The target was an NAD-dependent epimerase/dehydratase family protein from Bacilli.

Target sequence: MKNILITGTNSYSRNSLSSWLTRYPDDYSIDTISLRDNAWKAKDFSYYDVVFHVAGIAHVSSDPNMEEEYYRVNRDLTIETAEKAKRDGAEQFIFMTVL

Starting binder: SFREFLEELRALLEELLGEAEPGSEEARSLRKALEILDELGRREPTAETVFLIKAAIMIELAAGGVPFEAQRRFAEFLEERFDKVVAEALFSEQ

The two are predicted to dock like this:
């Protein structure tokens, strides 16, 4: 049994991956956590063998300011999550983007 | 093409398996990765399917105690081909 935490800003990809992995309940214990509020900062990541962070490039409006802010927020969250996984002592952190 | 992607990925996983100690946790994890590839490879060649292949296998190799160097070889193979395969899948859905 391996303990997996799935994080990230792309909820569709997080849910799709979680749904697939739960087909193997003898192999994986799957948790997901939203990054939309600050609750994830209080969670202890040291329990997990793998923290898997998935970020997506969302289709934003043609407003360049909204697009830039979206990418900036995603980048900052990826860095913060990776740093927390390292501080907490998670075994591995994997970052993956989707288009 | 999607079939070429699957064949190349299978060849890489089999190469890694041949380098692993028989009966090890690494070998067991690589065999599981091959099962995942076979099952997902039967799905429609969509961007979601390609994402699932990449994500589920990366997680299995990491969780199964496969050495980081082998994990990196798999990840580097995917980076070289990932955007191309996704683009082909997106255009094929039209």
């Amino acid at each position: 049994m391996k303990n997996i935490l799935i994080t990230g800003t792309n909820s569709y990809s997080r849910n799709s991956l979680s749904s697939w992995l739960t087909r193997y309940p003898d192999d994986y214990s799957i948790d997901t956590i939203s990054l939309r509020d600050n609750a994830w900062k209080a969670k202890d990541f040291s329990y997990y063998d793998v923290v898997f962070h998935v970020a997506g490039i969302a289709h934003v409006s043609s407003d360049p300011n909204m697009e830039e802010e979206y990418y900036r927020v995603n980048r900052d969250l990826t860095i913060e999550t990776a740093e927390k996984a390292k501080r907490d002592g998670a075994e591995q952190f994997i970052f993956m983007t989707v288009l | 093409s999607f079939r070429e992607f699957l064949e190349e990925l299978r060849a890489l996983l089999e190469e890694l398996l041949g380098e692993a100690e028989p009966g090890s946790e690494e070998a067991r994890s690589l065999r599981k990765a091959l099962e995942i590839l076979d099952e997902l490879g039967r799905r429609e060649p969509t961007a979601e399917t390609v994402f699932l292949i990449k994500a589920a296998i990366m997680i299995e190799l990491a969780a199964g105690g496969v050495p980081f160097e082998a994990q990196r070889r798999f990840a580097e193979f995917l980076e070289e081909r990932f955007d191309k395969v996704v683009a082909e899948a997106l255009f094929s859905e039209q």

All structures and outcomes below were predicted by a model, and none was tested experimentally.

## Trial 1: V85D and F91I

Together, V85D and F91I were predicted to strengthen binding, and both were kept. Neither position in the binder's strand had steadily contacted the target. Afterwards Asp85 grazed target Thr97 and Leu99, and Ile91 grazed target Glu91 and Gln92. Such faint contacts did not explain the gain, and neither mutation could be credited alone.

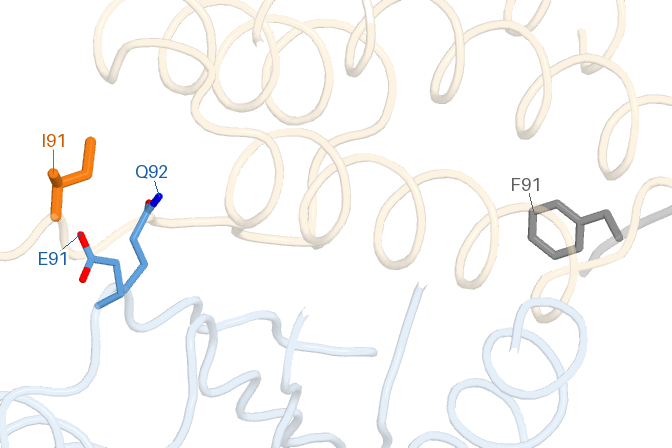
F91I near target Glu91 and Gln92 (blue), with the old side chain gray, the new one orange and the old binder overlaid on the new pose. In every panel, a dashed line is a polar contact in that particular model; only those that persist from model to model count as bonds in the text.

## Trial 2: I59Q

I59Q lowered predicted affinity relative to the best design so far and was dropped. In binder helix 3, Ile59 had rested against target Ile4, Leu17 and Phe52. Glutamine traded Leu17 for target Leu21 and Tyr28, but its polar amide probably suited this greasy patch less well.

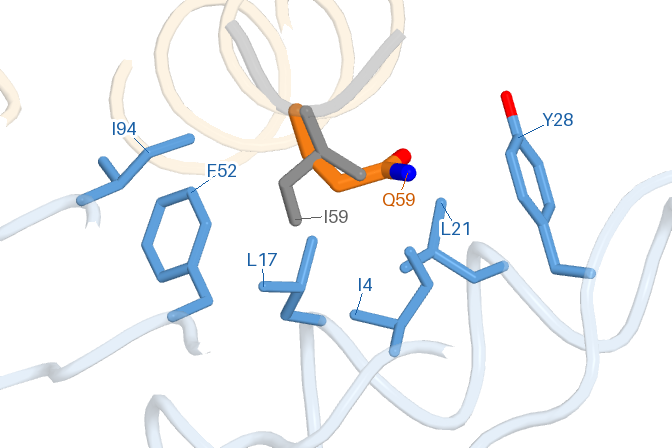
I59Q among target Ile4, Leu17, Leu21, Tyr28 and Phe52.

## Trial 3: L40Y and S92M

With L40Y and S92M, the design underperformed badly in silico and was discarded. In binder helix 2, Tyr40 kept leucine's contact with target Trp20 and added a hydrogen bond. In the strand, Met92 brushed target Ala90 through Phe93, where serine had brushed only Glu91. Binder Ala62 lost its backbone hydrogen bond to target Gln92, but the contacts gave no clear reason for so large a drop.

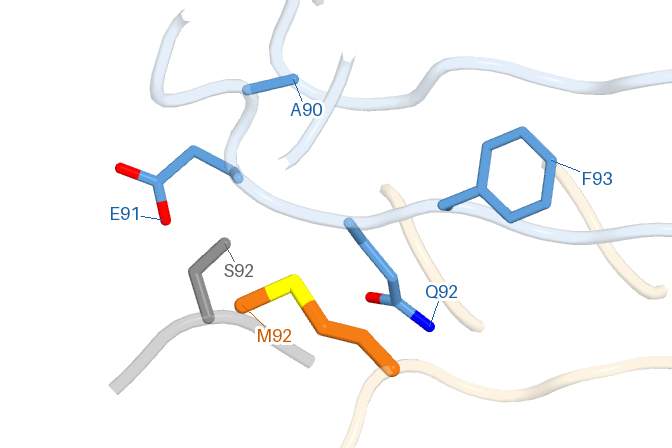
S92M beside target Ala90 through Phe93, with the old binder overlaid on the new pose.

## Trial 4: F51I

F51I was predicted to weaken binding greatly and was rejected. From helix 3, binder Phe51 had spanned target Ser13, Leu17, Val54, Met96 and Val98; isoleucine reached only Met96 and Val98. Being hydrophobic was apparently not enough without the ring's reach across the target's helix and strands.

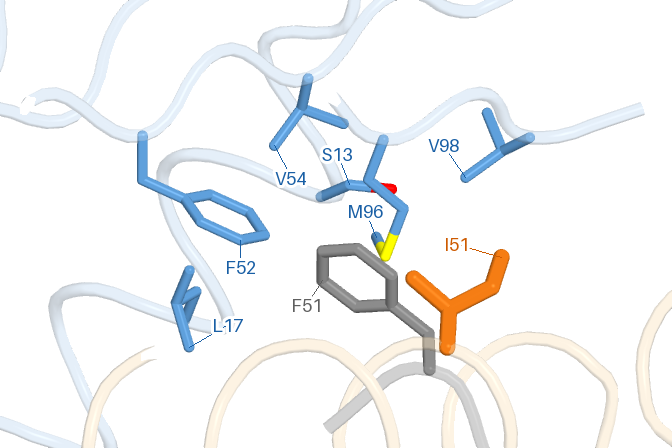
F51I with target Ser13, Leu17, Val54, Met96 and Val98.

## Trial 5: F51P and E88S

Predicted affinity was far lower with F51P and E88S, so neither was kept. Binder Pro51 retained only target Val98 from phenylalanine's partners, while Ser88, like the glutamate before it, skimmed target Phe95. Losing the ring was the likely cause, as in trial 4, and proline may also have strained the helix.

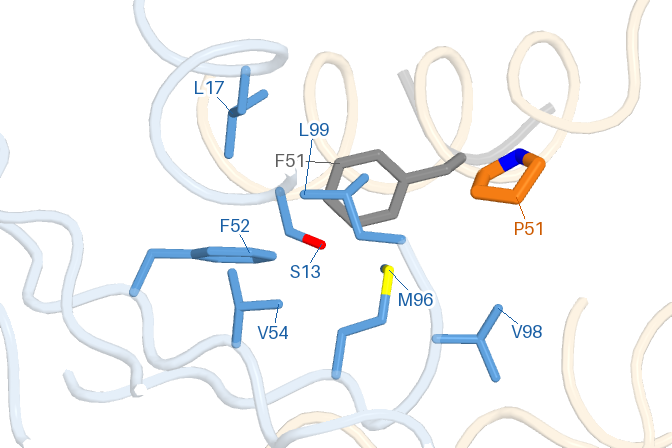
F51P with target Ser13, Leu17, Val54, Met96 and Val98.

## Trial 6: E39L and L90W

E39L with L90W left predicted affinity about the same, and the pair was not adopted. Binder Leu39 stayed against target Trp20 but gave up glutamate's salt bridge to target Arg23. Binder Trp90 settled against target Ala82 and Phe93, where leucine had made only glancing contacts. A loss and a gain may have cancelled, or neither mattered much.

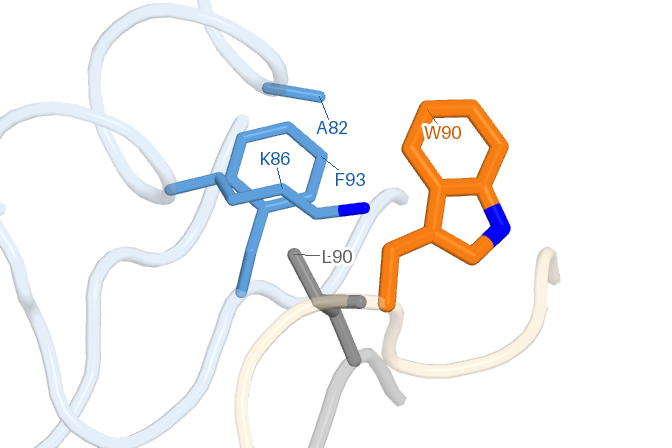
L90W near target Ala82, Lys86 and Phe93.

## Trial 7: I91L and E93L

The design with I91L and E93L roughly matched the best design so far in silico and did not replace it. Binder residue 91 shifted its light contact from target Glu91 and Gln92 to Phe93. In the binder's tail, Leu93 met target Lys86 and Phe93, whereas glutamate had lacked a steady partner. Binder Ala62 lost its hydrogen bond to target Gln92.

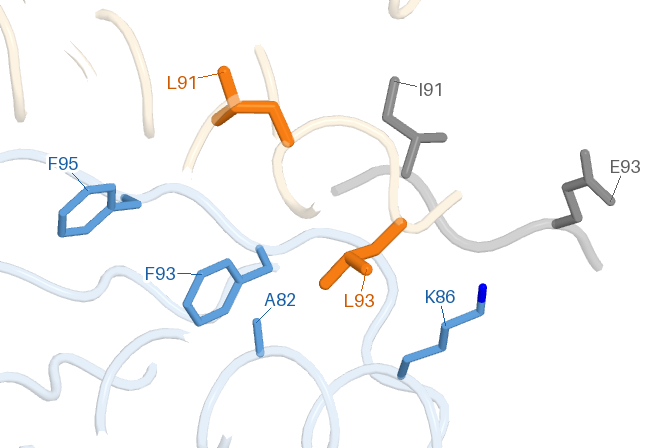
I91L and E93L near target Lys86, Phe93 and Phe95, with the old binder overlaid on the new pose.

## Trial 8: E93L

E93L alone made the design more likely to bind, by the model, and was carried forward. Unlike the unengaged glutamate, binder Leu93 nestled among target Ala85, Lys86 and Ala90 through Phe93, and its backbone paired with target Glu91. Binder Ala89 also paired with target Phe95, although Ala62 again lost its hydrogen bond. The leucine plausibly anchored the end of the binder's strand, and comparison with trial 7 suggested that I91L had offset this benefit.

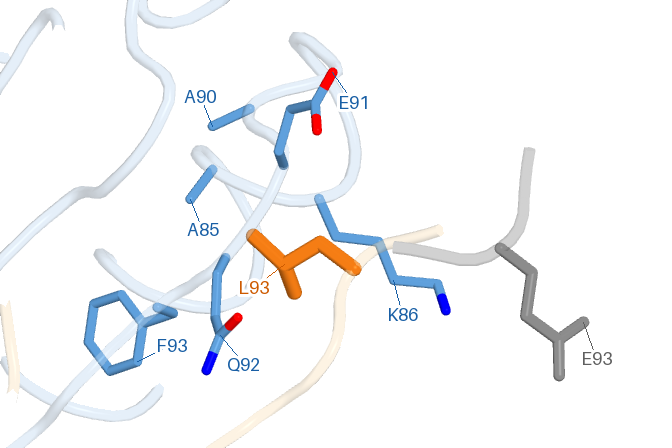
E93L among target Ala85, Lys86 and Ala90 through Phe93, with the old binder overlaid on the new pose.

## Trial 9: A56S and A87I

A56S and A87I raised predicted affinity, and both joined the best design so far. In binder helix 3, Ser56 replaced alanine's nonpolar contact with target Trp20 with a hydrogen bond. In the strand, Ile87 leaned on target Met96, where alanine had made a backbone hydrogen bond to target Thr97. Binder Leu52, Ala55 and Glu60 gained contacts too, suggesting a snugger helix, though the two mutations' shares were unresolved.

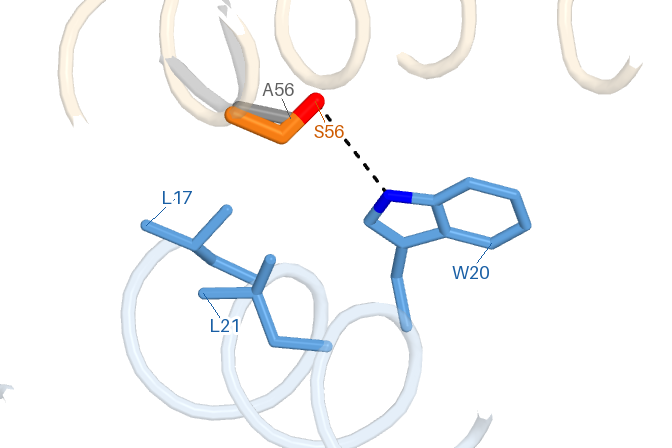
A56S beside target Leu17, Trp20 and Leu21.

## Trial 10: A55W and E88V

Combining A55W with E88V was predicted to weaken binding, and both were dropped. Binder Trp55 touched the same target residues as alanine (Leu17, Phe52 and Met96), but binder Phe51 lost target Leu17, Val54 and Val98, perhaps through crowding. Binder Val88 also lost glutamate's backbone pairing with target Phe95 and its hydrogen bond to Thr97. Either mutation could have been responsible.

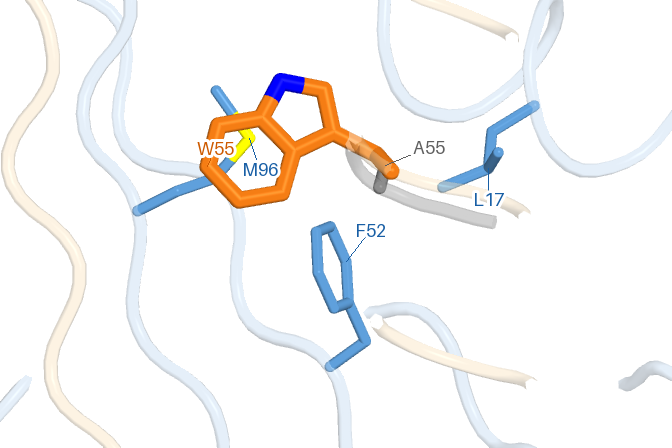
A55W against target Leu17, Phe52 and Met96.

## Trial 11: E60D

E60D made little difference to predicted affinity, so glutamate stayed. On binder helix 3, aspartate preserved the salt bridge to target Lys2 and the hydrogen bond to target Tyr28. The carboxylate seemed to matter more than side-chain length.

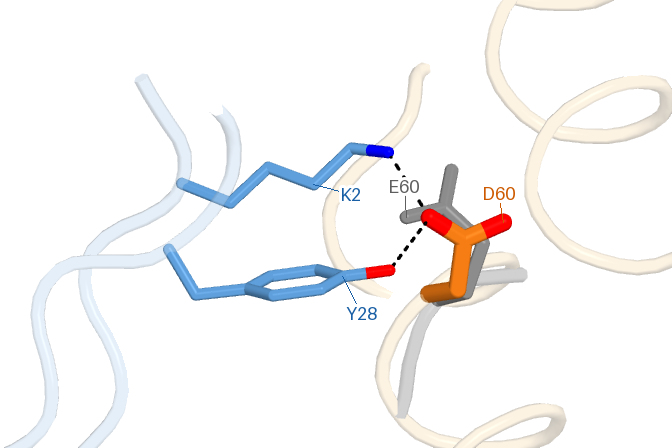
E60D with target Lys2 and Tyr28.

## Trial 12: I59H

By the model, I59H left the design much less likely to bind, and it was rejected. Histidine kept target Ile4 and Phe52 and added Tyr28 and Val50, but lost Leu17. Binder Ser56 also lost its hydrogen bond to target Trp20. As with glutamine, a more polar side chain appeared to fit this hydrophobic site poorly.

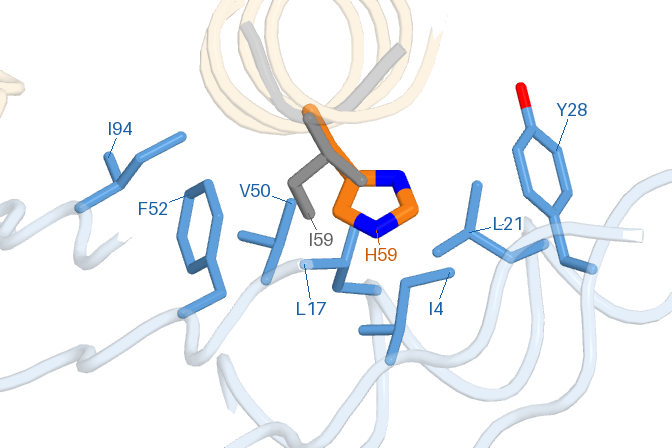
I59H among target Ile4, Leu17, Tyr28, Val50 and Phe52.

## Trial 13: R43Y and S56D

R43Y plus S56D underperformed in silico and was set aside. In a binder loop, Tyr43 stayed on target Trp20 and replaced a like-charge approach to target Arg23 with a hydrogen bond. Binder Asp56 kept serine's bond to Trp20 and pressed against that ring and target Leu21, while binder Ala55 and Ile59 lost some packing. Burying a charge may have outweighed any relief at position 43, but neither mutation was tried alone.

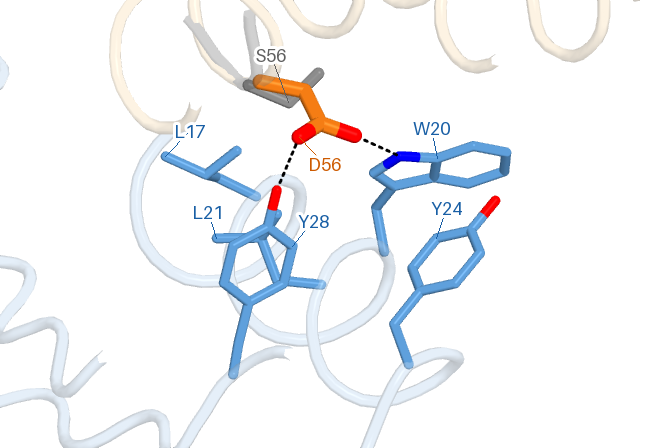
S56D near target Leu17, Trp20 and Leu21.

## Trial 14: L52Y and K54S

L52Y and K54S, both in helix 3, sharply lowered predicted affinity and were discarded. Binder Leu52 had lain against target Leu17 and Trp20; tyrosine instead hydrogen-bonded to target Ser16, which lost its bond to binder Glu48. Binder Ser54 touched target Met96 more firmly than lysine had, but Phe51 lost target Ser13 and Leu17. The bulkier tyrosine may have displaced its neighbours.

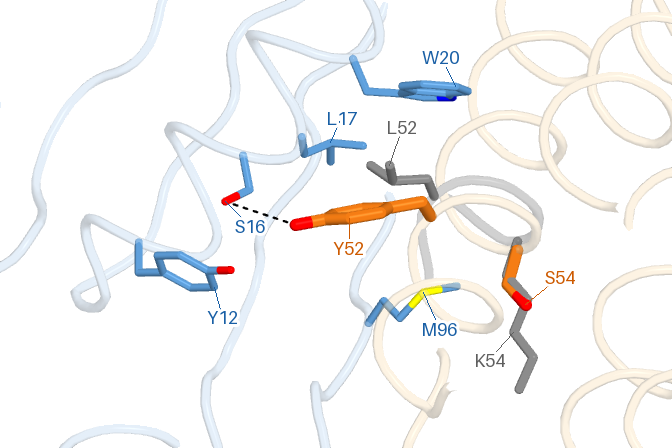
L52Y and K54S with target Ser16, Leu17, Trp20 and Met96.

## Trial 15: A55L and G64D

With A55L and G64D, binding was predicted to be much weaker, and neither was retained. Binder Leu55 added target Val54 to alanine's contacts, but Phe51 lost target Met96 and Ile59 lost target Leu17. In the binder loop, Gly64 had grazed target Lys2, whereas Asp64 sat near the like-charged target Glu91. Crowding and repulsion were both plausible causes.

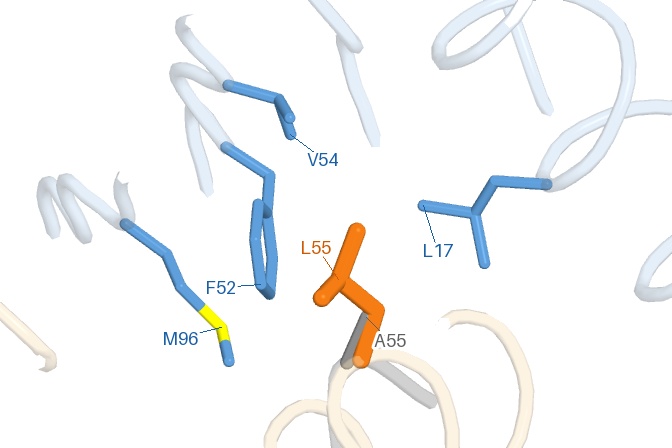
A55L against target Leu17, Phe52, Val54 and Met96.

## Trial 16: I87M and Q94V

I87M and Q94V were about neutral in silico and were not carried forward. Binder residue 87 moved from target Met96 to Thr97, taking over the backbone pairing from binder Val86. Binder Val94 touched target Glu91 as glutamine had, so contacts seemed mostly redistributed.

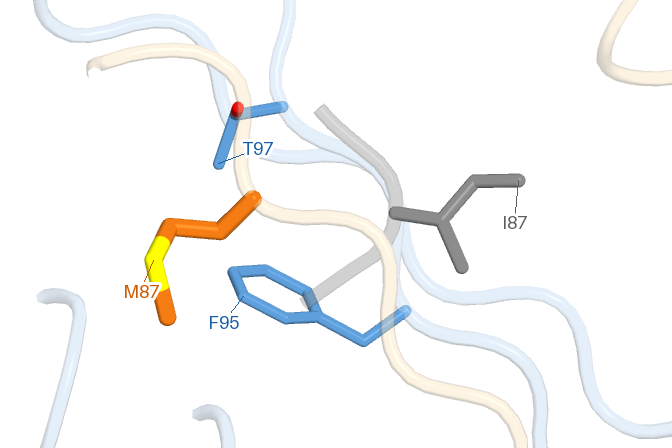
I87M near target Phe95 and Thr97, with the old binder overlaid on the new pose.

## Trial 17: V86I and E88R

Predicted affinity hardly moved with V86I and E88R, and the best design so far stood. Binder Ile86 kept the backbone pairing with target Thr97, and Arg88 reproduced glutamate's contacts with target Phe95 and Thr97. Tolerance of a charge reversal suggested that this stretch relied mainly on its backbone.

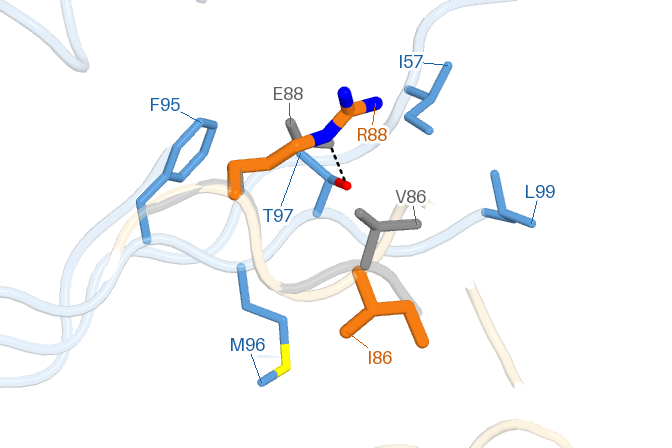
V86I and E88R near target Phe95, Met96, Thr97 and Leu99.

## The final design

The overall best design came from trial 9 and carried A56S, V85D, A87I, F91I and E93L. Its predicted affinity was far higher than the starting binder's, and its interface was modelled with confidence.

Final binder: SFREFLEELRALLEELLGEAEPGSEEARSLRKALEILDELGRREPTAETVFLIKASIMIELAAGGVPFEAQRRFAEFLEERFDKDVIEALISLQ

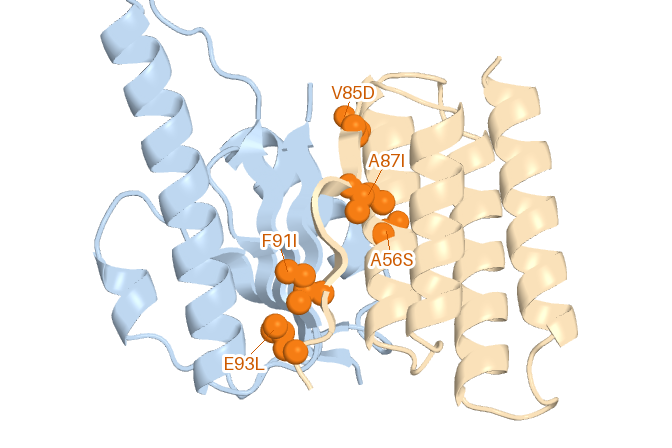
The final complex, with the target pale blue, the binder pale orange and the mutated side chains as orange spheres.

## What the predictions favored

The predictions favored a hydrophobic face on binder helix 3 against target Leu17, Phe52, Met96 and their neighbours: aromatic Phe51, aliphatic Leu52 and Ile59, and small Ala55. Beside these, they favored a small, uncharged residue at binder position 56 facing target Trp20, and accepted either acid at 60 facing target Lys2 and Tyr28. They also favored a binder strand paired by its backbone with target Phe93 through Thr97, with isoleucine at 91 and a leucine anchor at 93. Strand positions 86 to 88 tolerated some variation.

The clearest things to avoid were removing the ring at binder position 51 and placing polar side chains at 59. Larger residues at 52 or 55, aspartate at 56 or 64, and L40Y with S92M also looked unfavorable, although that evidence came only from paired mutations.